# Mutating a minibinder against an OsmC family protein

The target is an OsmC family protein from Cellulophaga.

Target sequence: MNYSSAATAISRQGATIKIKQSTVAFGITAATATTLPNPAELFLGSLSACMLKNVERFSLLMDFTYTTAAITIEATRLEKPPRIDEIQYLLKIHSKDEHLNLSLLKKNIEKYGTIYNTVKEVCSITGVIEIVTE

Starting binder sequence: GAVDPEYNLPVIRKNLDSMARLLERLMEIYGDYSAEEVVRRYRAEKDGLSDDEYIEFYIQLDSFIDEFMERYGR

Folding the sequences together gives this model.
């Protein structure tokens, strides 16, 4: 399977990523730093998407139901060279299904996530998965 | 990853049931029944397993799950 992405930037203005029929605006100037995502935030967002996609996939394969899943991810910027590390996530899954085995789900998400596996080669990733029953 | 069997035996036992269910779903979805015998053996023997046998089944079921995920992808 091959992946592709395209992006353009207009000097001192804005930038967009185009993937299929979707576009994502992102910030390349100080003027947009508080309103548009920066590249580090997009990087964390792609990891979030990987993990949520795998919650959906494994809900089918492990035969459990859930209503919503929400994830937050934080990371630390290091120096020399500038890089991301110390990624921490909190994944909340709203479900009352007794088939939902958190230990196995966590193992599967962390083992079979393409982006997860790529990122963990260079970053520490730790996190918690919680079931919210109400 | 490997789990310390002595400390996490209740977790391994619960995970084995969930892993067997996952393999049954994978076999049905993809029409590939290569794991049928190992799942059948686990379900027939699970109430009388020694600690070593739990670990052996865990390794076998995990290996089959790996093969299915590699073969059929995401």
């Amino acid at each position: 399977m091959n992946y592709s992405s395209a992006a353009t930037a207009i000097s001192r203005q804005g930038a967009t990523i185009k993937i299929k029929q979707s576009t994502v605006a992102f910030g390349i100037t100080a003027a947009t730093a508080t309103t548009l995502p920066n590249p580090a935030e997009l990087f964390l967002g792609s990891l979030s998407a990987c993990m949520l996609k795998n919650v959906e996939r494994f809900s089918l394969l492990m035969d459990f139901t859930y209503t919503t899943a929400a994830i937050t991810i934080e990371a630390t910027r290091l120096e020399k060279p500038p890089r991301i590390d110390e990624i921490q996530y909190l994944l909340k899954i709203h479900s009352k299904d007794e088939h939902l085995n958190l230990s196995l789900l966590k193992k599967n998400i962390e083992k079979y996530g393409t982006i997860y596996n790529t990122v963990k080669e260079v970053c520490s990733i730790t996190g918690v998965i919680e079931i919210v029953t109400e | 990853g490997a789990v310390d069997p002595e400390y996490n035996l209740p977790v391994i036992r619960k995970n084995l049931d969930s892993m067997a269910r996952l393999l049954e779903r994978l076999m049905e979805i993809y029409g590939d029944y290569s794991a049928e015998e190992v799942v059948r053996r686990y379900r027939a023997e699970k109430d009388g397993l020694s600690d070593d046998e739990y670990i052996e089944f865990y390794i076998q079921l995990d290996s089959f799950i790996d093969e299915f995920m590699e073969r059929y992808g995401r």

All structures and changes in binding described here are computed, not measured.

## M69F

Q: Does M69F leave the binder's affinity intact?

A: No, predicted affinity drops. In the binder's third helix, M69 rests against target F58, L61 and Y112. Phenylalanine keeps these neighbors and also reaches target R57, so the contacts do not explain the loss, though a rigid ring may fit less comfortably than flexible methionine. The starting sequence remains the baseline.

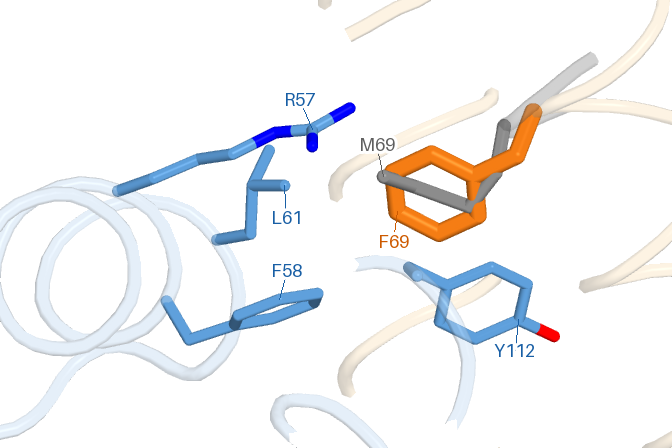
M69F beside target R57, F58, L61 and Y112, with the old side chain gray, the new one orange and target residues blue. Dashes in these pictures mark polar contacts in a single prediction; only those that persist from model to model count as bonds in the text.

## K14N

Q: Does K14N make this a weaker binder?

A: No, it is predicted to be stronger. K14, in the binder's first helix, only grazes target N101, whereas N14 makes a backbone hydrogen bond with it. The shorter, neutral side chain may let the helix settle against this target loop. K14N joins the baseline.

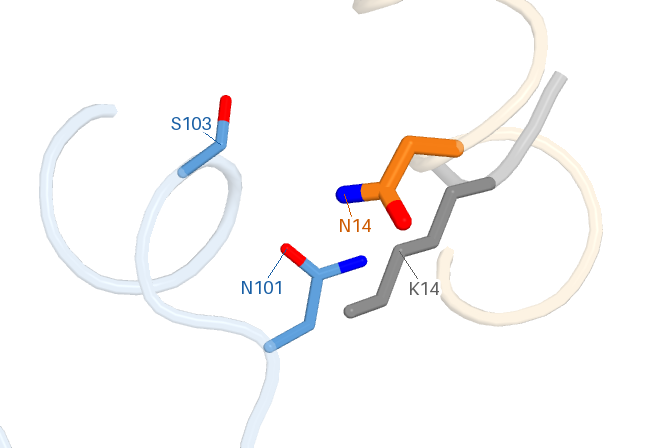
K14N with target N101 and S103.

## E56A

Q: Suppose someone swapped in E56A. Would that be an upgrade for binding?

A: No, the prediction is more of a wash. Neither glutamate nor alanine at this third-helix position makes lasting contact with the target. The baseline keeps E56.

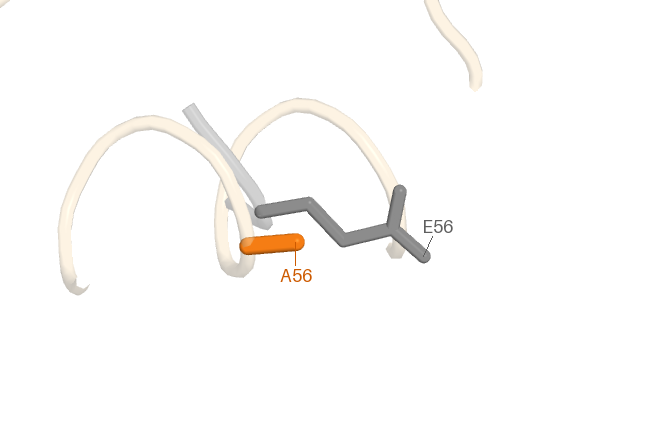
E56A, with no target residue near enough to draw.

## R13K + N15M + F64Q

Q: Does affinity survive R13K + N15M + F64Q intact?

A: Predicted affinity actually increases. In the first helix, position 15 trades hydrogen bonds to target N101 and S103 for packing against target S103, L104 and K107. Methionine plausibly suits the leucine and the lysine's hydrocarbon stem. Binder N14 adds a hydrogen bond to target N101, and binder Y58 meets target K107. Positions 13 and 64 stay off the interface, but no mutation is isolated. All three enter the baseline.

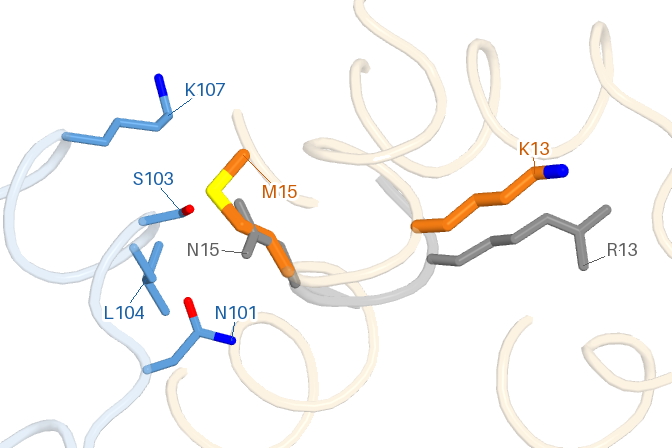
N15M and R13K with target N101, S103, L104 and K107.

## S18R

Q: Does S18R weaken binding to the target?

A: Yes, the design is predicted to be far weaker. The small first-helix S18 sits against target N101 and hydrogen-bonds to it. Arginine touches target H99 and N101 but loses that bond, and binder R21 stops leaning on target H99. The long side chain probably crowds this loop. S18 stays.

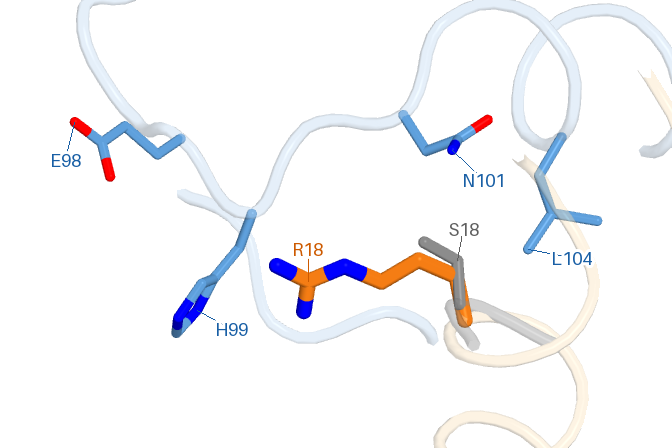
S18R near target E98, H99, N101 and L104.

## N14E + M15N + G73L

Q: Would swapping in N14E + M15N + G73L upgrade binding?

A: No, it is a predicted downgrade. Binder E14 keeps only the backbone hydrogen bond to target N101. Binder N15 regains its polar contacts but gives up methionine's packing, and binder Y58 leaves target K107. Near the binder's tail, L73 gains contact with target R57, apparently too little to compensate. The baseline stands.

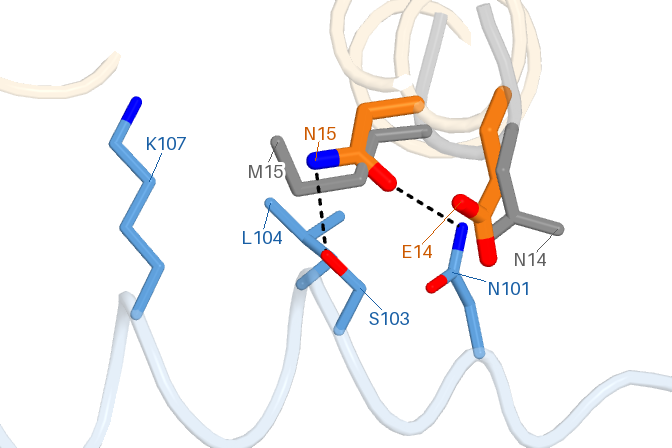
M15N and N14E with target N101, S103, L104 and K107.

## V11G + R25V + L26F

Q: Does V11G + R25V + L26F leave affinity intact?

A: No, computed affinity falls. Along the first helix, G11 loses a glancing contact with target S103. V25 touches target L61 but lacks arginine's contact with target D63 and its hydrogen bond to the target L60 backbone. F26 still meets target L61, while binder M69 loses it and binder R21 slips off target H99. Glycine may also loosen the helix. None is kept.

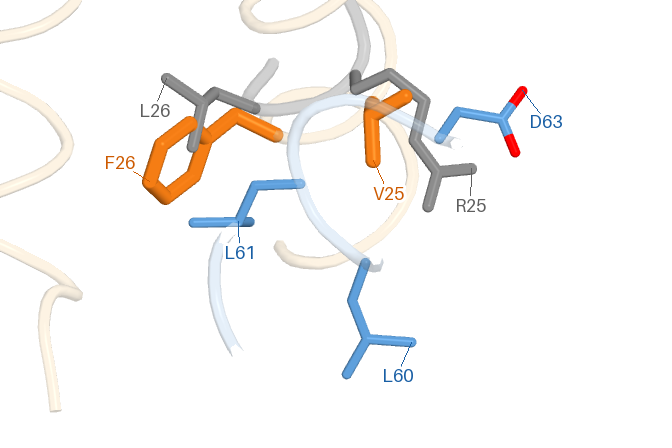
R25V and L26F beside target L60, L61 and D63.

## M15L + R21K + I29F

Q: Is the binder weaker with M15L + R21K + I29F?

A: Yes, weaker in the prediction. Binder L15 touches target S103 and L104 but misses K107. K21, also in the first helix, loses arginine's contact with target H99, perhaps for lack of a flat guanidinium group. Binder N14 loses a hydrogen bond to target N101, although binder F29 fits more closely against target L61. The baseline is unchanged.

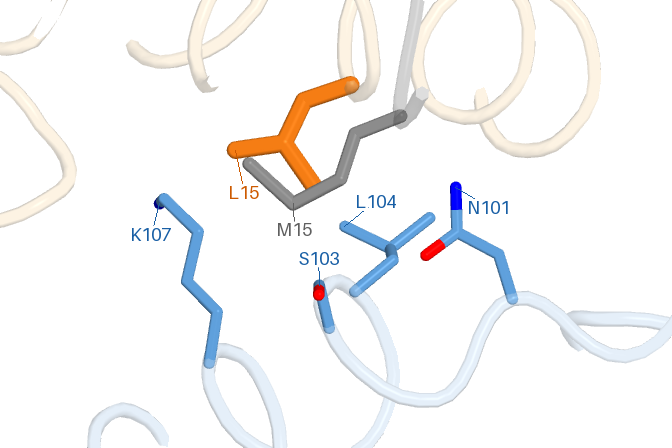
M15L with target N101, S103, L104 and K107.

## N8G + N14E + M15L

Q: Suppose N8G + N14E + M15L went in. Would binding improve?

A: No, a downgrade is expected. Binder loop position 8 stays clear of the target. Binder E14 hydrogen-bonds to target N101 and S103 but loses the backbone bond, and binder L15 again falls short of target K107. Methionine's reach may matter, though the blame cannot be divided. The baseline holds.

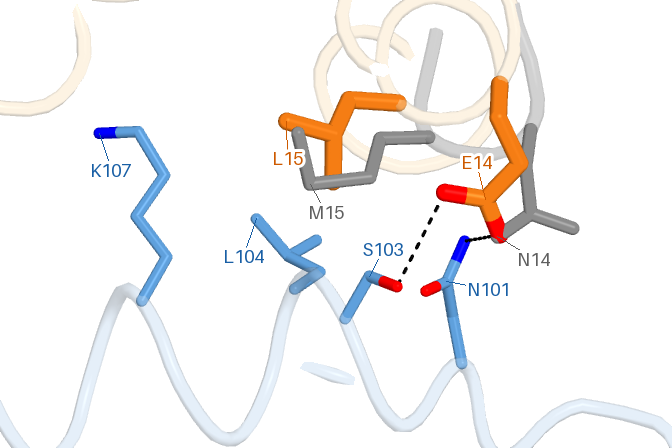
M15L and N14E near target N101, S103, L104 and K107.

## N8G + L22Q + L26M

Q: Does N8G + L22Q + L26M leave affinity intact?

A: Modelled affinity actually rises. In the first helix, L22 lies against target L61 and M62. Q22 keeps M62 and hydrogen-bonds to target N108, suggesting that this spot accommodates a hydrocarbon stem with a polar tip. Binder M26 retains target L61 and binder Y30 joins it there, while binder R25 loses its bond to the target L60 backbone. G8 remains out of contact. The three share the credit and enter the baseline.

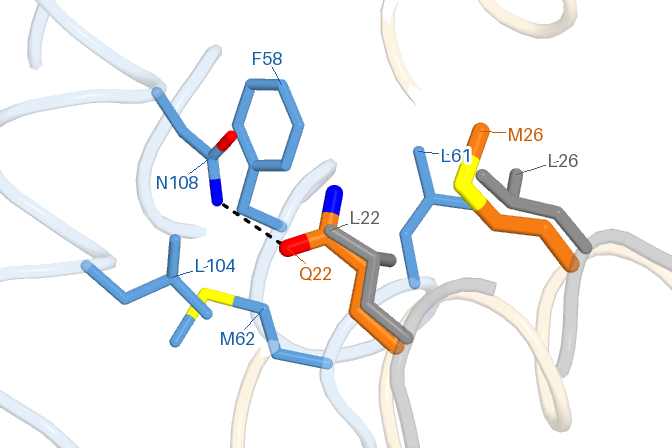
L22Q and L26M among target F58, L61, M62, L104 and N108.

## R25M

Q: Does R25M make this a weaker binder?

A: No, predicted binding is about the same. Methionine lies against target L61 and D63 just as arginine does, suggesting that length matters more than charge here. Binder R21 loses a hydrogen bond to the target D63 backbone at no evident cost. The baseline keeps R25.

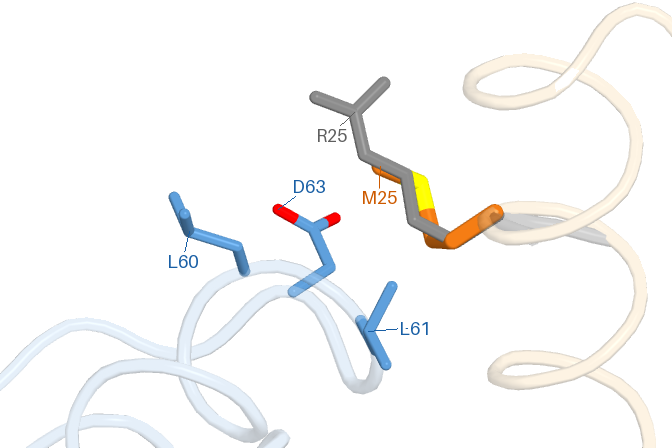
R25M beside target L60, L61 and D63.

## M15N + R21S + M69I

Q: Would M15N + R21S + M69I be an upgrade?

A: No, it is a large predicted downgrade. Binder R21 forms a salt bridge with target D63 and hydrogen-bonds to its backbone and to target H99; little serine reaches neither residue. Binder N15 again trades packing for hydrogen bonds, and binder N14 loses a bond to target N101. Binder I69 keeps target F58 and Y112, so the first-helix losses are the likelier cause. Nothing carries forward.

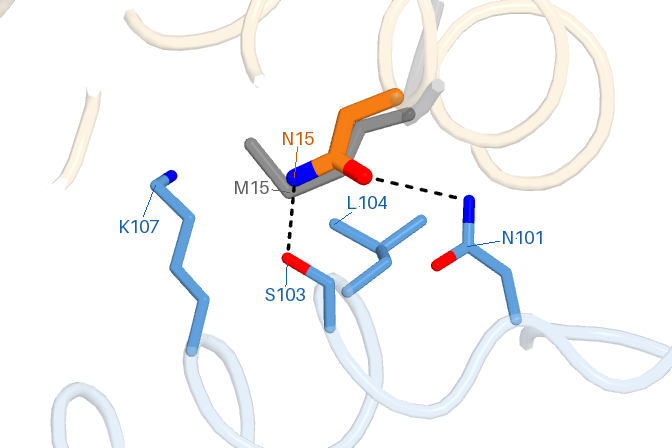
M15N with target N101, S103, L104 and K107.

## M15V + D62N + D66E

Q: Is affinity intact after M15V + D62N + D66E?

A: No, predicted affinity drops. The short binder V15 only brushes the target. In the third helix, neutral N62 replaces salt bridges to target K107 and K111 with a hydrogen bond to K107. E66 keeps its salt bridge to target K111 but loses the hydrogen bond to target Y112. Binder Y58 and I65 also lose their packing. The baseline stays.

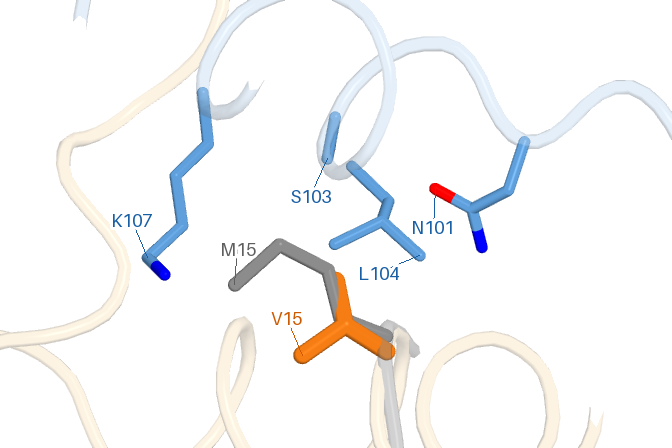
M15V near target N101, S103, L104 and K107.

## Q22D + M26W + Y58E

Q: Does Q22D + M26W + Y58E weaken the binder?

A: Yes, it is predicted to be far weaker, and its position on the target is too uncertain to read new contacts. Possible causes include a charged binder D22 beside target M62, a bulky binder W26 against target L61, and the loss of binder Y58's ring from target K107. None is adopted.

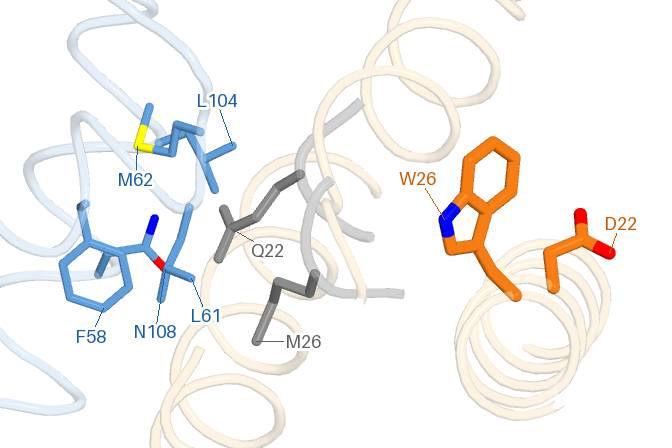
Q22D and M26W, laid onto the earlier design's pose, with target F58, L61, M62, L104 and N108.

## R25W + D66M + M69I

Q: Suppose someone swapped in R25W + D66M + M69I. Would binding benefit?

A: No, the computed downgrade is large. Binder M66 touches target K111 and Y112 but cannot make aspartate's salt bridge or hydrogen bond, and binder I65 leaves target Y112. Binder I69 keeps methionine's neighbors, while binder W25 keeps arginine's and bonds to the target L60 backbone. Losing D66 is a plausible cause, though not an isolated one. The baseline stands.

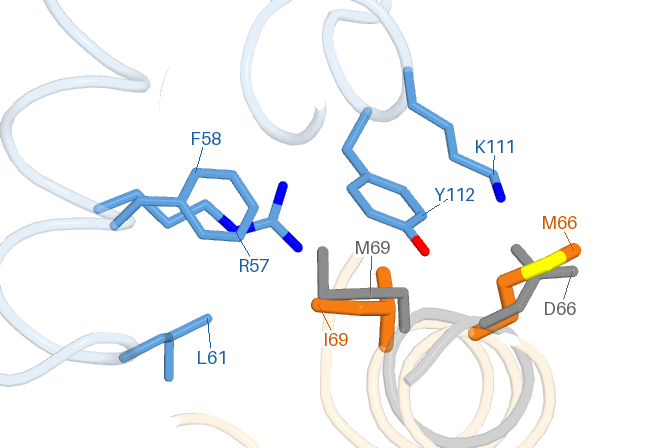
M69I and D66M with target R57, F58, L61, K111 and Y112.

## M15H + Q22V + M69D

Q: Does M15H + Q22V + M69D leave affinity intact?

A: No, predicted affinity drops sharply. Binder H15 hydrogen-bonds to target S103 and touches L104 but misses K107. Binder V22 regains target L61 but cannot bond to N108. Binder D69 gains a salt bridge with target R57 yet loses F58, probably because a charge suits that oily patch poorly. Binder R21 also lets go of target H99. The baseline is unchanged.

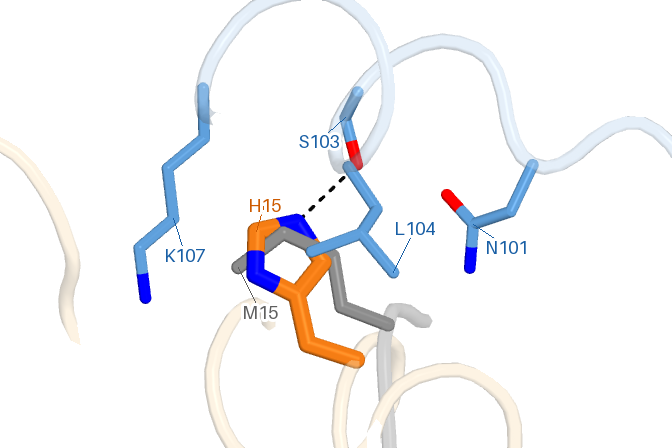
M15H with target N101, S103, L104 and K107.

## What this target wants from a binder

The best design carries N8G + R13K + K14N + N15M + L22Q + L26M + F64Q. It is predicted to bind far better than the start, with a confidently modelled interface.

Final binder sequence: GAVDPEYGLPVIKNMLDSMARQLERMMEIYGDYSAEEVVRRYRAEKDGLSDDEYIEFYIQLDSQIDEFMERYGR

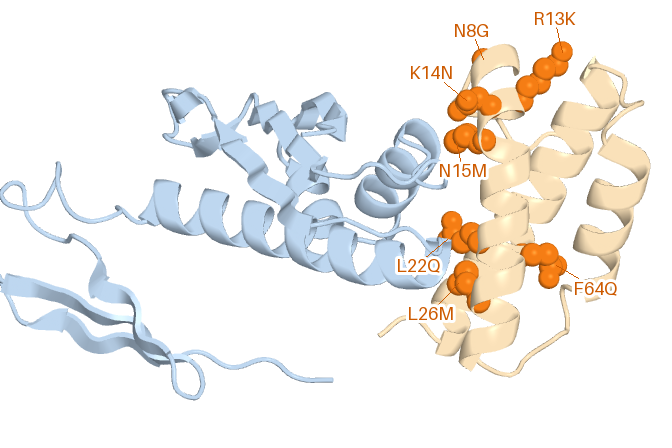
The final complex, with the target pale blue, the binder pale orange and the changed side chains as orange spheres.

On the binder's first helix, the predictions favor small polar residues, N14 and S18, against target N101, and a long nonpolar M15 across target S103, L104 and K107. They favor R21 spanning target D63 and H99, Q22 reaching target N108, and M26 and Y30 covering target L61. Position 25 accepts arginine or methionine.

On the third helix, they favor acidic D62 facing target K107 and K111, and D66 pairing with target K111 and Y112. Binder Y58 lies against target K107, I65 against target Y112, and flexible M69 against target F58 and Y112.

The clearest things to avoid are arginine at binder position 18 and phenylalanine at 69, each tested alone. Replacing M15, shortening R21, removing the charge of D62 or D66, and putting a charge at 22 or 69 also look unfavorable, though those predictions come only from combined mutations.